The target was a YCII-related domain-containing protein from Pseudomonadota, possibly just one domain of it. The binding site spanned two helical stretches, their adjoining loops and a short strand.

Target sequence: MDINDNARGLLAKMLQKALYVALRTPNDLSRFGELLEAHLQWAIAAEQRGELFASGPFVEEGGAPGALGGMSIVRASSMEEAQQILARDPFIREGVYLPSIRKWLLMEGGVTVTLRFSDQSYLLR

Starting antibody Fv: VH: QVQLVQSGAEVKKPGASVKVSCKASGYSLTKYGINWMRQAPGQGLEWMGWILAYFGLSKYADKFQGRVTFTLDTSISTAYMELSRLRSDDTAVYYCARTGGDVSAFLYWGQGTLVTVSS VL: DVVMTQSPLSLPVTLGQPASISCRSSQSVLSQVGINFLHWYLQKPGQSPQLLIYKASNRASGVPDRFSGSGSGTDFTLKISRVEAEDVGVYYCMQNFQQPRTFGQGTKLEIK

Here is the predicted structure of the unmutated complex.
Amino acid sequence: MDINDNARGLLAKMLQKALYVALRTPNDLSRFGELLEAHLQWAIAAEQRGELFASGPFVEEGGAPGALGGMSIVRASSMEEAQQILARDPFIREGVYLPSIRKWLLMEGGVTVTLRFSDQSYLLR
Amino acid sequence: QVQLVQSGAEVKKPGASVKVSCKASGYSLTKYGINWMRQAPGQGLEWMGWILAYFGLSKYADKFQGRVTFTLDTSISTAYMELSRLRSDDTAVYYCARTGGDVSAFLYWGQGTLVTVSS
Amino acid sequence: DVVMTQSPLSLPVTLGQPASISCRSSQSVLSQVGINFLHWYLQKPGQSPQLLIYKASNRASGVPDRFSGSGSGTDFTLKISRVEAEDVGVYYCMQNFQQPRTFGQGTKLEIK
């Protein structure tokens, strides 16, 4: 690929954080209700261990969250580590969803946090 | 103890419908999907689909789409499979089954219901 | 659909001898996180199917340790180290990696 000097300069300044994106595609939703709590417990624990960068269900207007799948973005040092983290998700372990995992470079974007002292609250934008 | 108890054998004529019941005990039918399979005499198992009260969802194998309907009556913990426009090749033992907790396979099976379709 | 092909279809075995059953899928049933959605059932004469092995290699509760499963992707094997009289019946592999769920044709195990 022939990348000009200006484009190379812009890319070099960007974050370039390696993460692993797992898309969850519905497979056996007949077990969704059975495994939902265990999945949420896995997600909270993974977040607490620093393994989960972001996660959530897809939502269509008028539809139930997660009926069309979801996405988890995992902090891992390798594809193998990402696979091990995701294999412990009850939804993936038991085949409620099948994962499609790709390495992703977080290049640009942003998060704004507003902290309010008067009620000790925050807003994430 | 998880148990699935099915209704008794049925004899039907071609063109009729049959409704097989599957009474669940030992767990809540509102959380777990029920799968349906059939087995023609001397042949293997064939998956027909499932029903789940949660989400209000059903899935039917393409082969049965338009002829089979799954329903639930959670007040009596019973699942139903209705197959319409019966043909002689619908003669089979019909099973309901449920997956296990940490097992992704069908762990709990009903005893089977023989449906015979003959003129 | 994922076609499941078993071999052999008929398996006469001398009591106390080992038995081996092969199952091949037309497509991989291995998820990207390394889980094989391949299961083994035994249907004893006059009974409903019963789960023996789930996720290729895990014995279901109450299944004797003479039963073992192995394989990955498209090729799977069920082994019985020493066949006993109660092992008579038809063995099925099944995949639930894709819908529709599909079963192998069955392997009828008989005592010679």

All structures and outcomes here were computed, so "better" and "worse" reflect predictions rather than measured affinities. Residues are numbered sequentially along each chain. Each variant was built on, and compared with, the best design so far, called the reference.

The first variant put histidine in place of light-chain Gln32 and leucine in place of light-chain Lys55. The glutamine had hydrogen-bonded to target Gln83 and Ile101, while the lysine had bonded to the target's Arg93 backbone and formed a salt bridge with its Glu94. The verdict on the pair was reduced predicted binding. The antibody could not be placed reliably, leaving no new contacts to read. Leucine cannot form that salt bridge, a plausible cost, but either replacement could have been responsible.

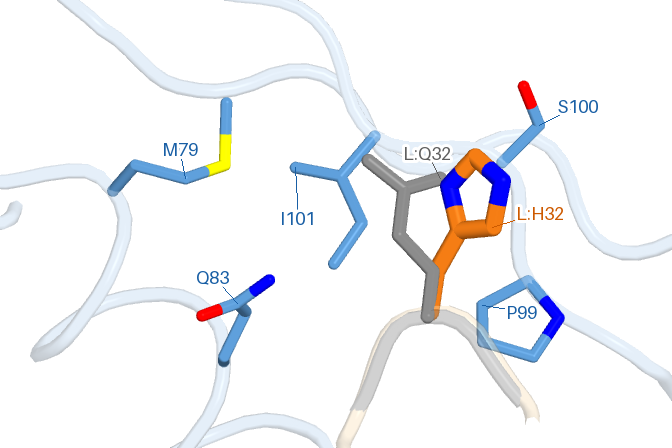
Histidine (orange) in place of light-chain Gln32 (gray), with target residues including Gln83 and Ile101 in blue. The close-ups each come from a single predicted structure, whose polar contacts are dashed; some don't hold up in repeat predictions, and the text doesn't count them.

Next came valine in place of heavy-chain Leu52, which had rested against target Ser30. The short version for this replacement: likely better binding, and a new reference. Valine touched the same serine, so the contacts did not explain the gain.

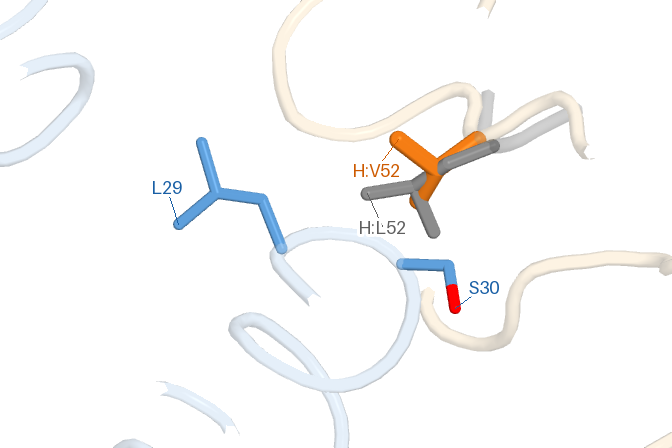
Valine in place of heavy-chain Leu52, beside target Leu29 and Ser30.

Leucine was then tried in place of light-chain Val33, which had nestled among target Gln83, Leu86, Ala87, Ile92 and Pro99. So, this variant versus the reference: it was predicted to bind far more weakly. No dependable structure of the complex emerged. Both side chains are hydrophobic, suggesting that the pocket could not accommodate leucine's extra length or different branching.

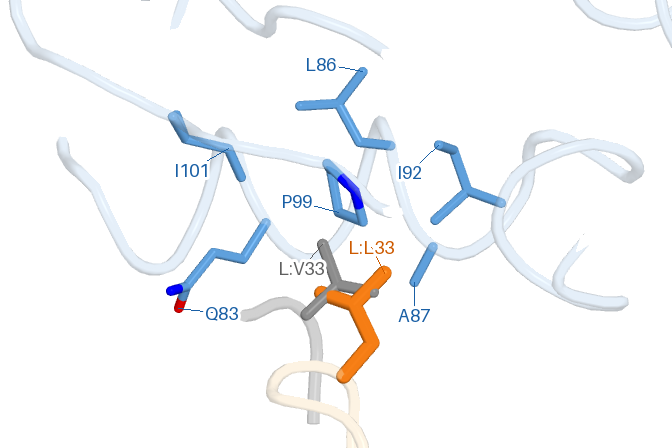
Leucine in place of light-chain Val33, among target Gln83, Leu86, Ala87, Ile92 and Pro99.

One variant combined asparagine in place of heavy-chain Gly101, glutamate in place of light-chain Gln32 and tyrosine in place of light-chain Ile35. On the target, the glycine's backbone had bonded to Arg31 and Glu34, the glutamine had engaged Gln83 and Ile101, and the isoleucine had leaned on Arg93. The verdict was improved predicted binding, and all three were carried forward.

Asparagine only grazed target Glu34, while glutamate kept the glutamine's hydrogen bonds and lay against target Ser100. Tyrosine retained the contact with target Arg93 and reached target Ala87, bonding to its backbone. That reach may have helped, though it was not tested alone.

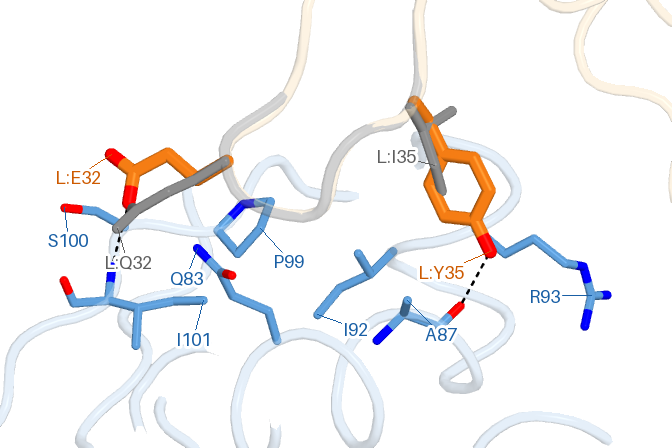
Glutamate and tyrosine in place of light-chain Gln32 and Ile35, near target Gln83, Ala87, Arg93 and Ile101.

Aspartate went in place of heavy-chain Thr99, which had touched and hydrogen-bonded to target Arg31. The short version for aspartate: likely worse binding. It formed a salt bridge with that arginine but sat close to the negatively charged target Asp28. Light-chain Arg101 also traded its contacts with target Asn27 for a salt bridge to Asp28. Repulsion and rearrangement may have outweighed the new attractions.

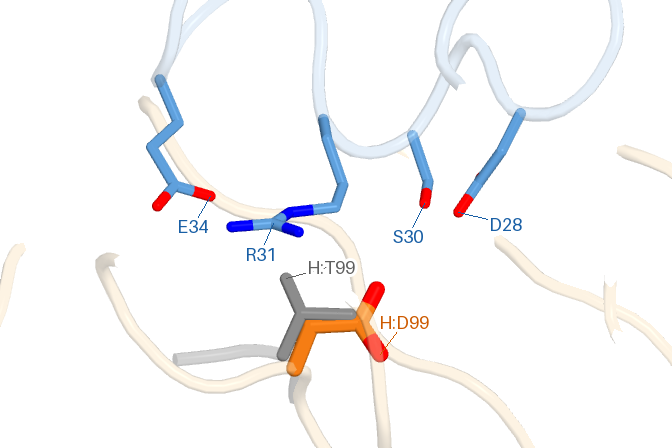
Aspartate in place of heavy-chain Thr99, near target Asp28 and Arg31.

The heavy chain then received aspartate in place of Tyr32 and isoleucine in place of Phe55. The tyrosine had touched target Glu34, and the phenylalanine had covered target Leu29, Phe32 and Ala64. So, this pair versus the reference: the variant was expected to bind more tightly, and it took over.

Aspartate formed a salt bridge with target Arg31 despite the like charge of target Glu34 nearby. Isoleucine kept the same hydrophobic partners, and heavy-chain Lys31 gained contact with target Gly33. The salt bridge was a plausible contributor, but the replacements' effects could not be separated.

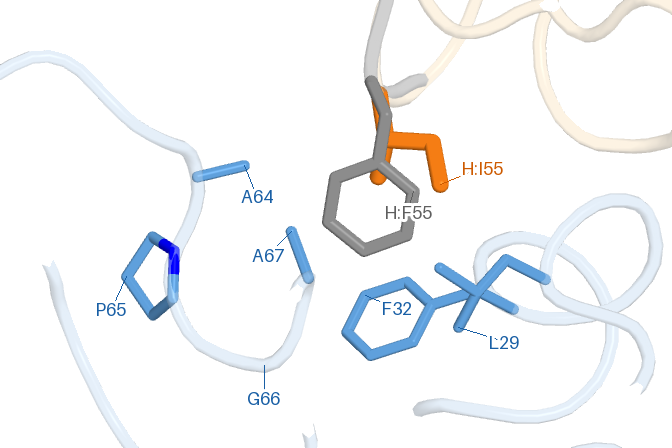
Isoleucine in place of heavy-chain Phe55, beside target Leu29, Phe32 and Ala64.

Another variant had asparagine in place of heavy-chain Ser104, valine in place of light-chain Phe37 and tyrosine in place of light-chain Phe97. The serine's backbone had bonded to target Glu94. Both rings had touched target Leu98, with Phe37 also covering target Glu94 and Gly95. The verdict on the trio was sharply reduced predicted binding. The modelled complex was too uncertain to interpret. Shrinking a ring to valine might have left a gap, but no single replacement could be blamed.

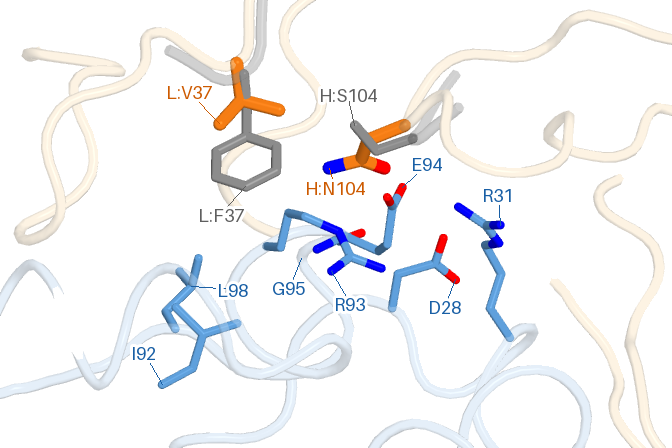
Valine in place of light-chain Phe37 and asparagine in place of heavy-chain Ser104, near target Glu94, Gly95 and Leu98.

Tyrosine was tried in place of heavy-chain Val103, whose backbone had hydrogen-bonded to target Arg31. The short version here: likely worse binding. The bond survived and the ring found no new partner, so the contacts left the decline unexplained.

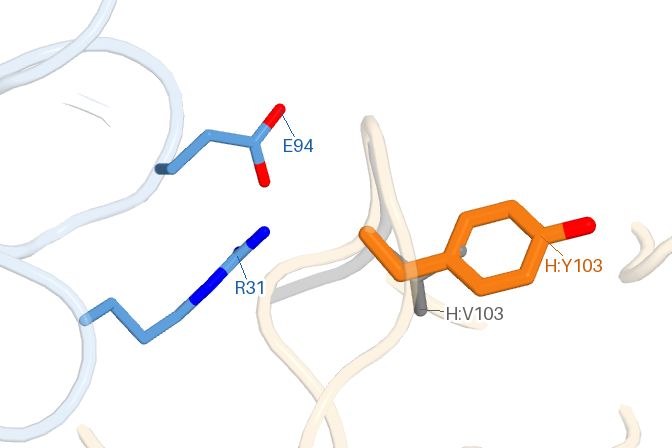
Tyrosine in place of heavy-chain Val103, near target Arg31 and Glu94.

Serine in place of heavy-chain Thr99 came with tyrosine in place of light-chain Gln99. The threonine had bonded to target Arg31, and the glutamine to the backbone of target Asn27. Set against the reference, this variant was predicted to bind more tightly, and both replacements stayed.

Serine still touched target Arg31, without the hydrogen bond. Tyrosine kept the bond to target Asn27 and also lay against it, while light-chain Arg101 stopped packing there. Heavy-chain Lys31 picked up target Glu34, and heavy-chain Ile55 lost target Ala64. The gain could have come from the ring's packing, extra room around the target arginine, or both.

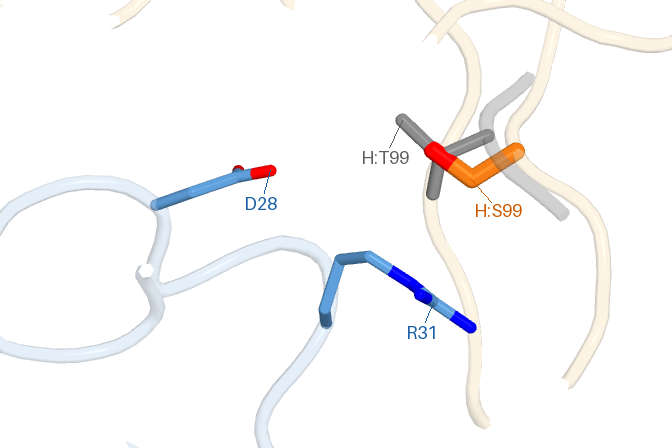
Serine in place of heavy-chain Thr99, near target Asp28 and Arg31.

Two starting residues then returned: leucine in place of heavy-chain Val52, which had touched target Ser30, and isoleucine in place of light-chain Tyr35, which had spanned target Ala87 and Arg93. The verdict on this reversal was greatly reduced predicted binding. Leucine added contact with target Leu29, but isoleucine lost target Ala87 entirely, and heavy-chain Asp32 lost its salt bridge to target Arg31. Since valine had already beaten leucine on its own, both reversions may have hurt.

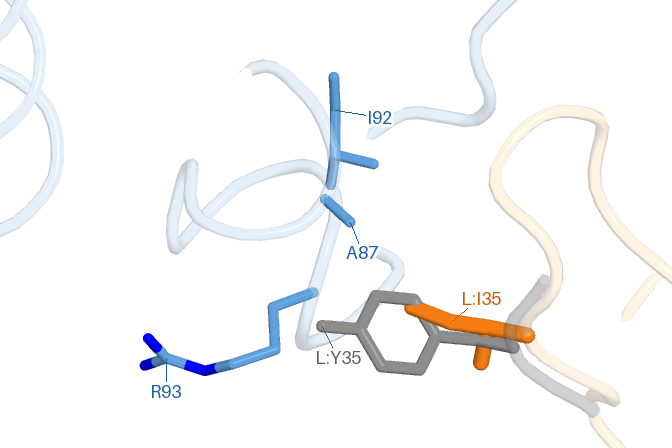
Isoleucine in place of light-chain Tyr35, beside target Ala87, Ile92 and Arg93.

Glutamine in place of heavy-chain Lys31 was paired with methionine in place of light-chain Tyr35. The lysine had lain against target Gly33 and Glu34, and the tyrosine against target Ala87 and Arg93. The short version for this pair: likely much worse binding.

Glutamine gained a backbone-to-backbone bond with target Gly33 but lost target Glu34, and the heavy-chain Asp32 salt bridge disappeared again. Methionine kept both of tyrosine's partners without its hydrogen bond. This hinted that packing alone was insufficient there, although the heavy-chain replacement could also explain the drop.

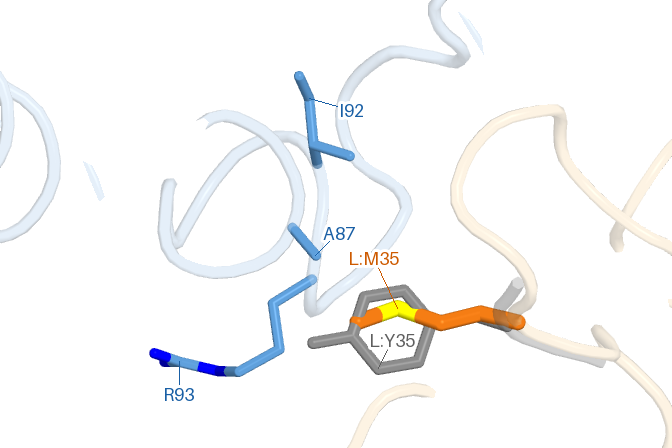
Methionine in place of light-chain Tyr35, beside target Ala87, Ile92 and Arg93.

Phenylalanine went back in place of heavy-chain Ile55, and glutamine in place of light-chain Glu32. The isoleucine had touched target Leu29 and Phe32, and the glutamate target Gln83, Ser100 and Ile101. So, this variant versus the reference: its computed binding was weaker.

Phenylalanine spread onto target Ala64, Gly66 and Ala67, and glutamine preserved the glutamate's hydrogen bonds. Heavy-chain Arg98 gained a salt bridge to target Glu34, while heavy-chain Asp32 lost its own to target Arg31. The broader contact apparently did not make up for what was lost.

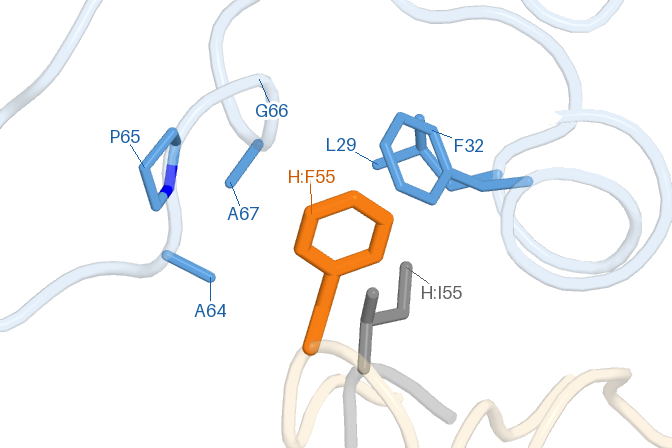
Phenylalanine in place of heavy-chain Ile55, near target Leu29, Phe32, Ala64, Gly66 and Ala67.

An exchange between chains put tyrosine in place of heavy-chain Ser99 and serine in place of light-chain Tyr99. The old residues had contacted target Arg31 and Asn27, respectively. The verdict on the exchange was much poorer predicted binding.

The new tyrosine touched target Arg31 and bonded to target Asp28, but the new serine found no lasting partner. Although salt bridges formed elsewhere, light-chain Lys55 lost its bridge to target Glu94, and heavy-chain Asn101 its backbone bond to target Arg31. Crowding at one position and a gap at the other seemed plausible.

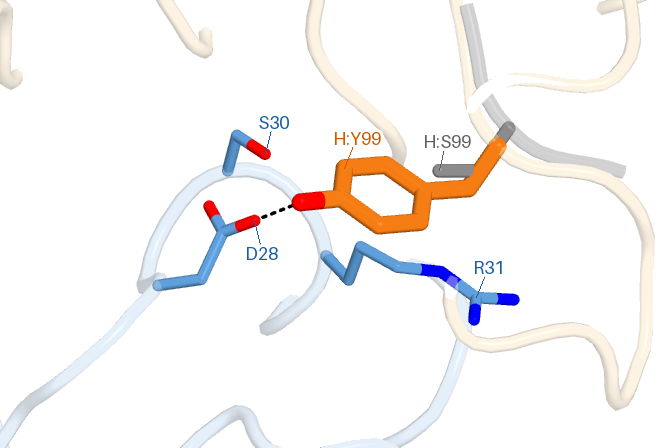
Tyrosine in place of heavy-chain Ser99, near target Asp28, Ser30 and Arg31.

Tyrosine was also tried in place of heavy-chain Ser104, which had held target Glu94 through both backbone and side-chain hydrogen bonds. The short version for this replacement: likely far worse binding. The ring touched the glutamate but made neither bond, and heavy-chain Asp32 lost its salt bridge. Tyrosine was probably too large to put its hydroxyl where serine's had been.

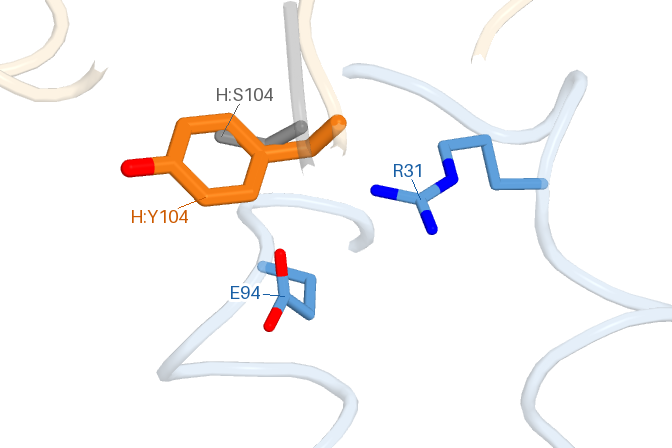
Tyrosine in place of heavy-chain Ser104, near target Arg31 and Glu94.

The best design overall carried heavy-chain Asp32, Val52, Ile55, Ser99 and Asn101, with light-chain Glu32, Tyr35 and Tyr99. Its interface was confidently modelled, and its predicted binding was far better than the starting antibody's.

Final sequence: VH: QVQLVQSGAEVKKPGASVKVSCKASGYSLTKDGINWMRQAPGQGLEWMGWIVAYIGLSKYADKFQGRVTFTLDTSISTAYMELSRLRSDDTAVYYCARSGNDVSAFLYWGQGTLVTVSS VL: DVVMTQSPLSLPVTLGQPASISCRSSQSVLSEVGYNFLHWYLQKPGQSPQLLIYKASNRASGVPDRFSGSGSGTDFTLKISRVEAEDVGVYYCMQNFQYPRTFGQGTKLEIK

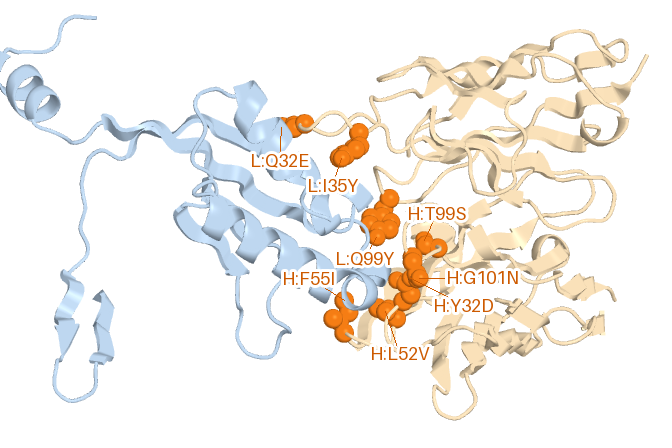
The final complex, with the target pale blue, the antibody pale orange and side chains changed from the start as orange spheres.

For this target, the predictions favor a binder that surrounds its Arg31: an acid at heavy-chain 32, a small neutral side chain at heavy-chain 99, and backbone hydrogen bonds from heavy-chain 100, 101 and 103. Target Glu94 appears to want a small hydrogen-bonding residue at heavy-chain 104 and a positive charge at light-chain 55.

Compact hydrophobic side chains are favored at light-chain 33, in the pocket by target Ile92, and at heavy-chain 52 and 55, over target Ser30, Leu29 and Phe32. Tyrosines at light-chain 35 and 99 combine packing with bonds to the target's Ala87 and Asn27 backbones, while phenylalanines at light-chain 37 and 97 cover target Leu98. Several of these preferences rest on replacements made together.

The predictions argue against added bulk at light-chain 33 or heavy-chain 103 and 104, and against an acid at heavy-chain 99, beside target Asp28. They also caution against disturbing the salt bridge from heavy-chain Asp32 to target Arg31, whose loss repeatedly accompanied weaker computed binding even as other contacts appeared.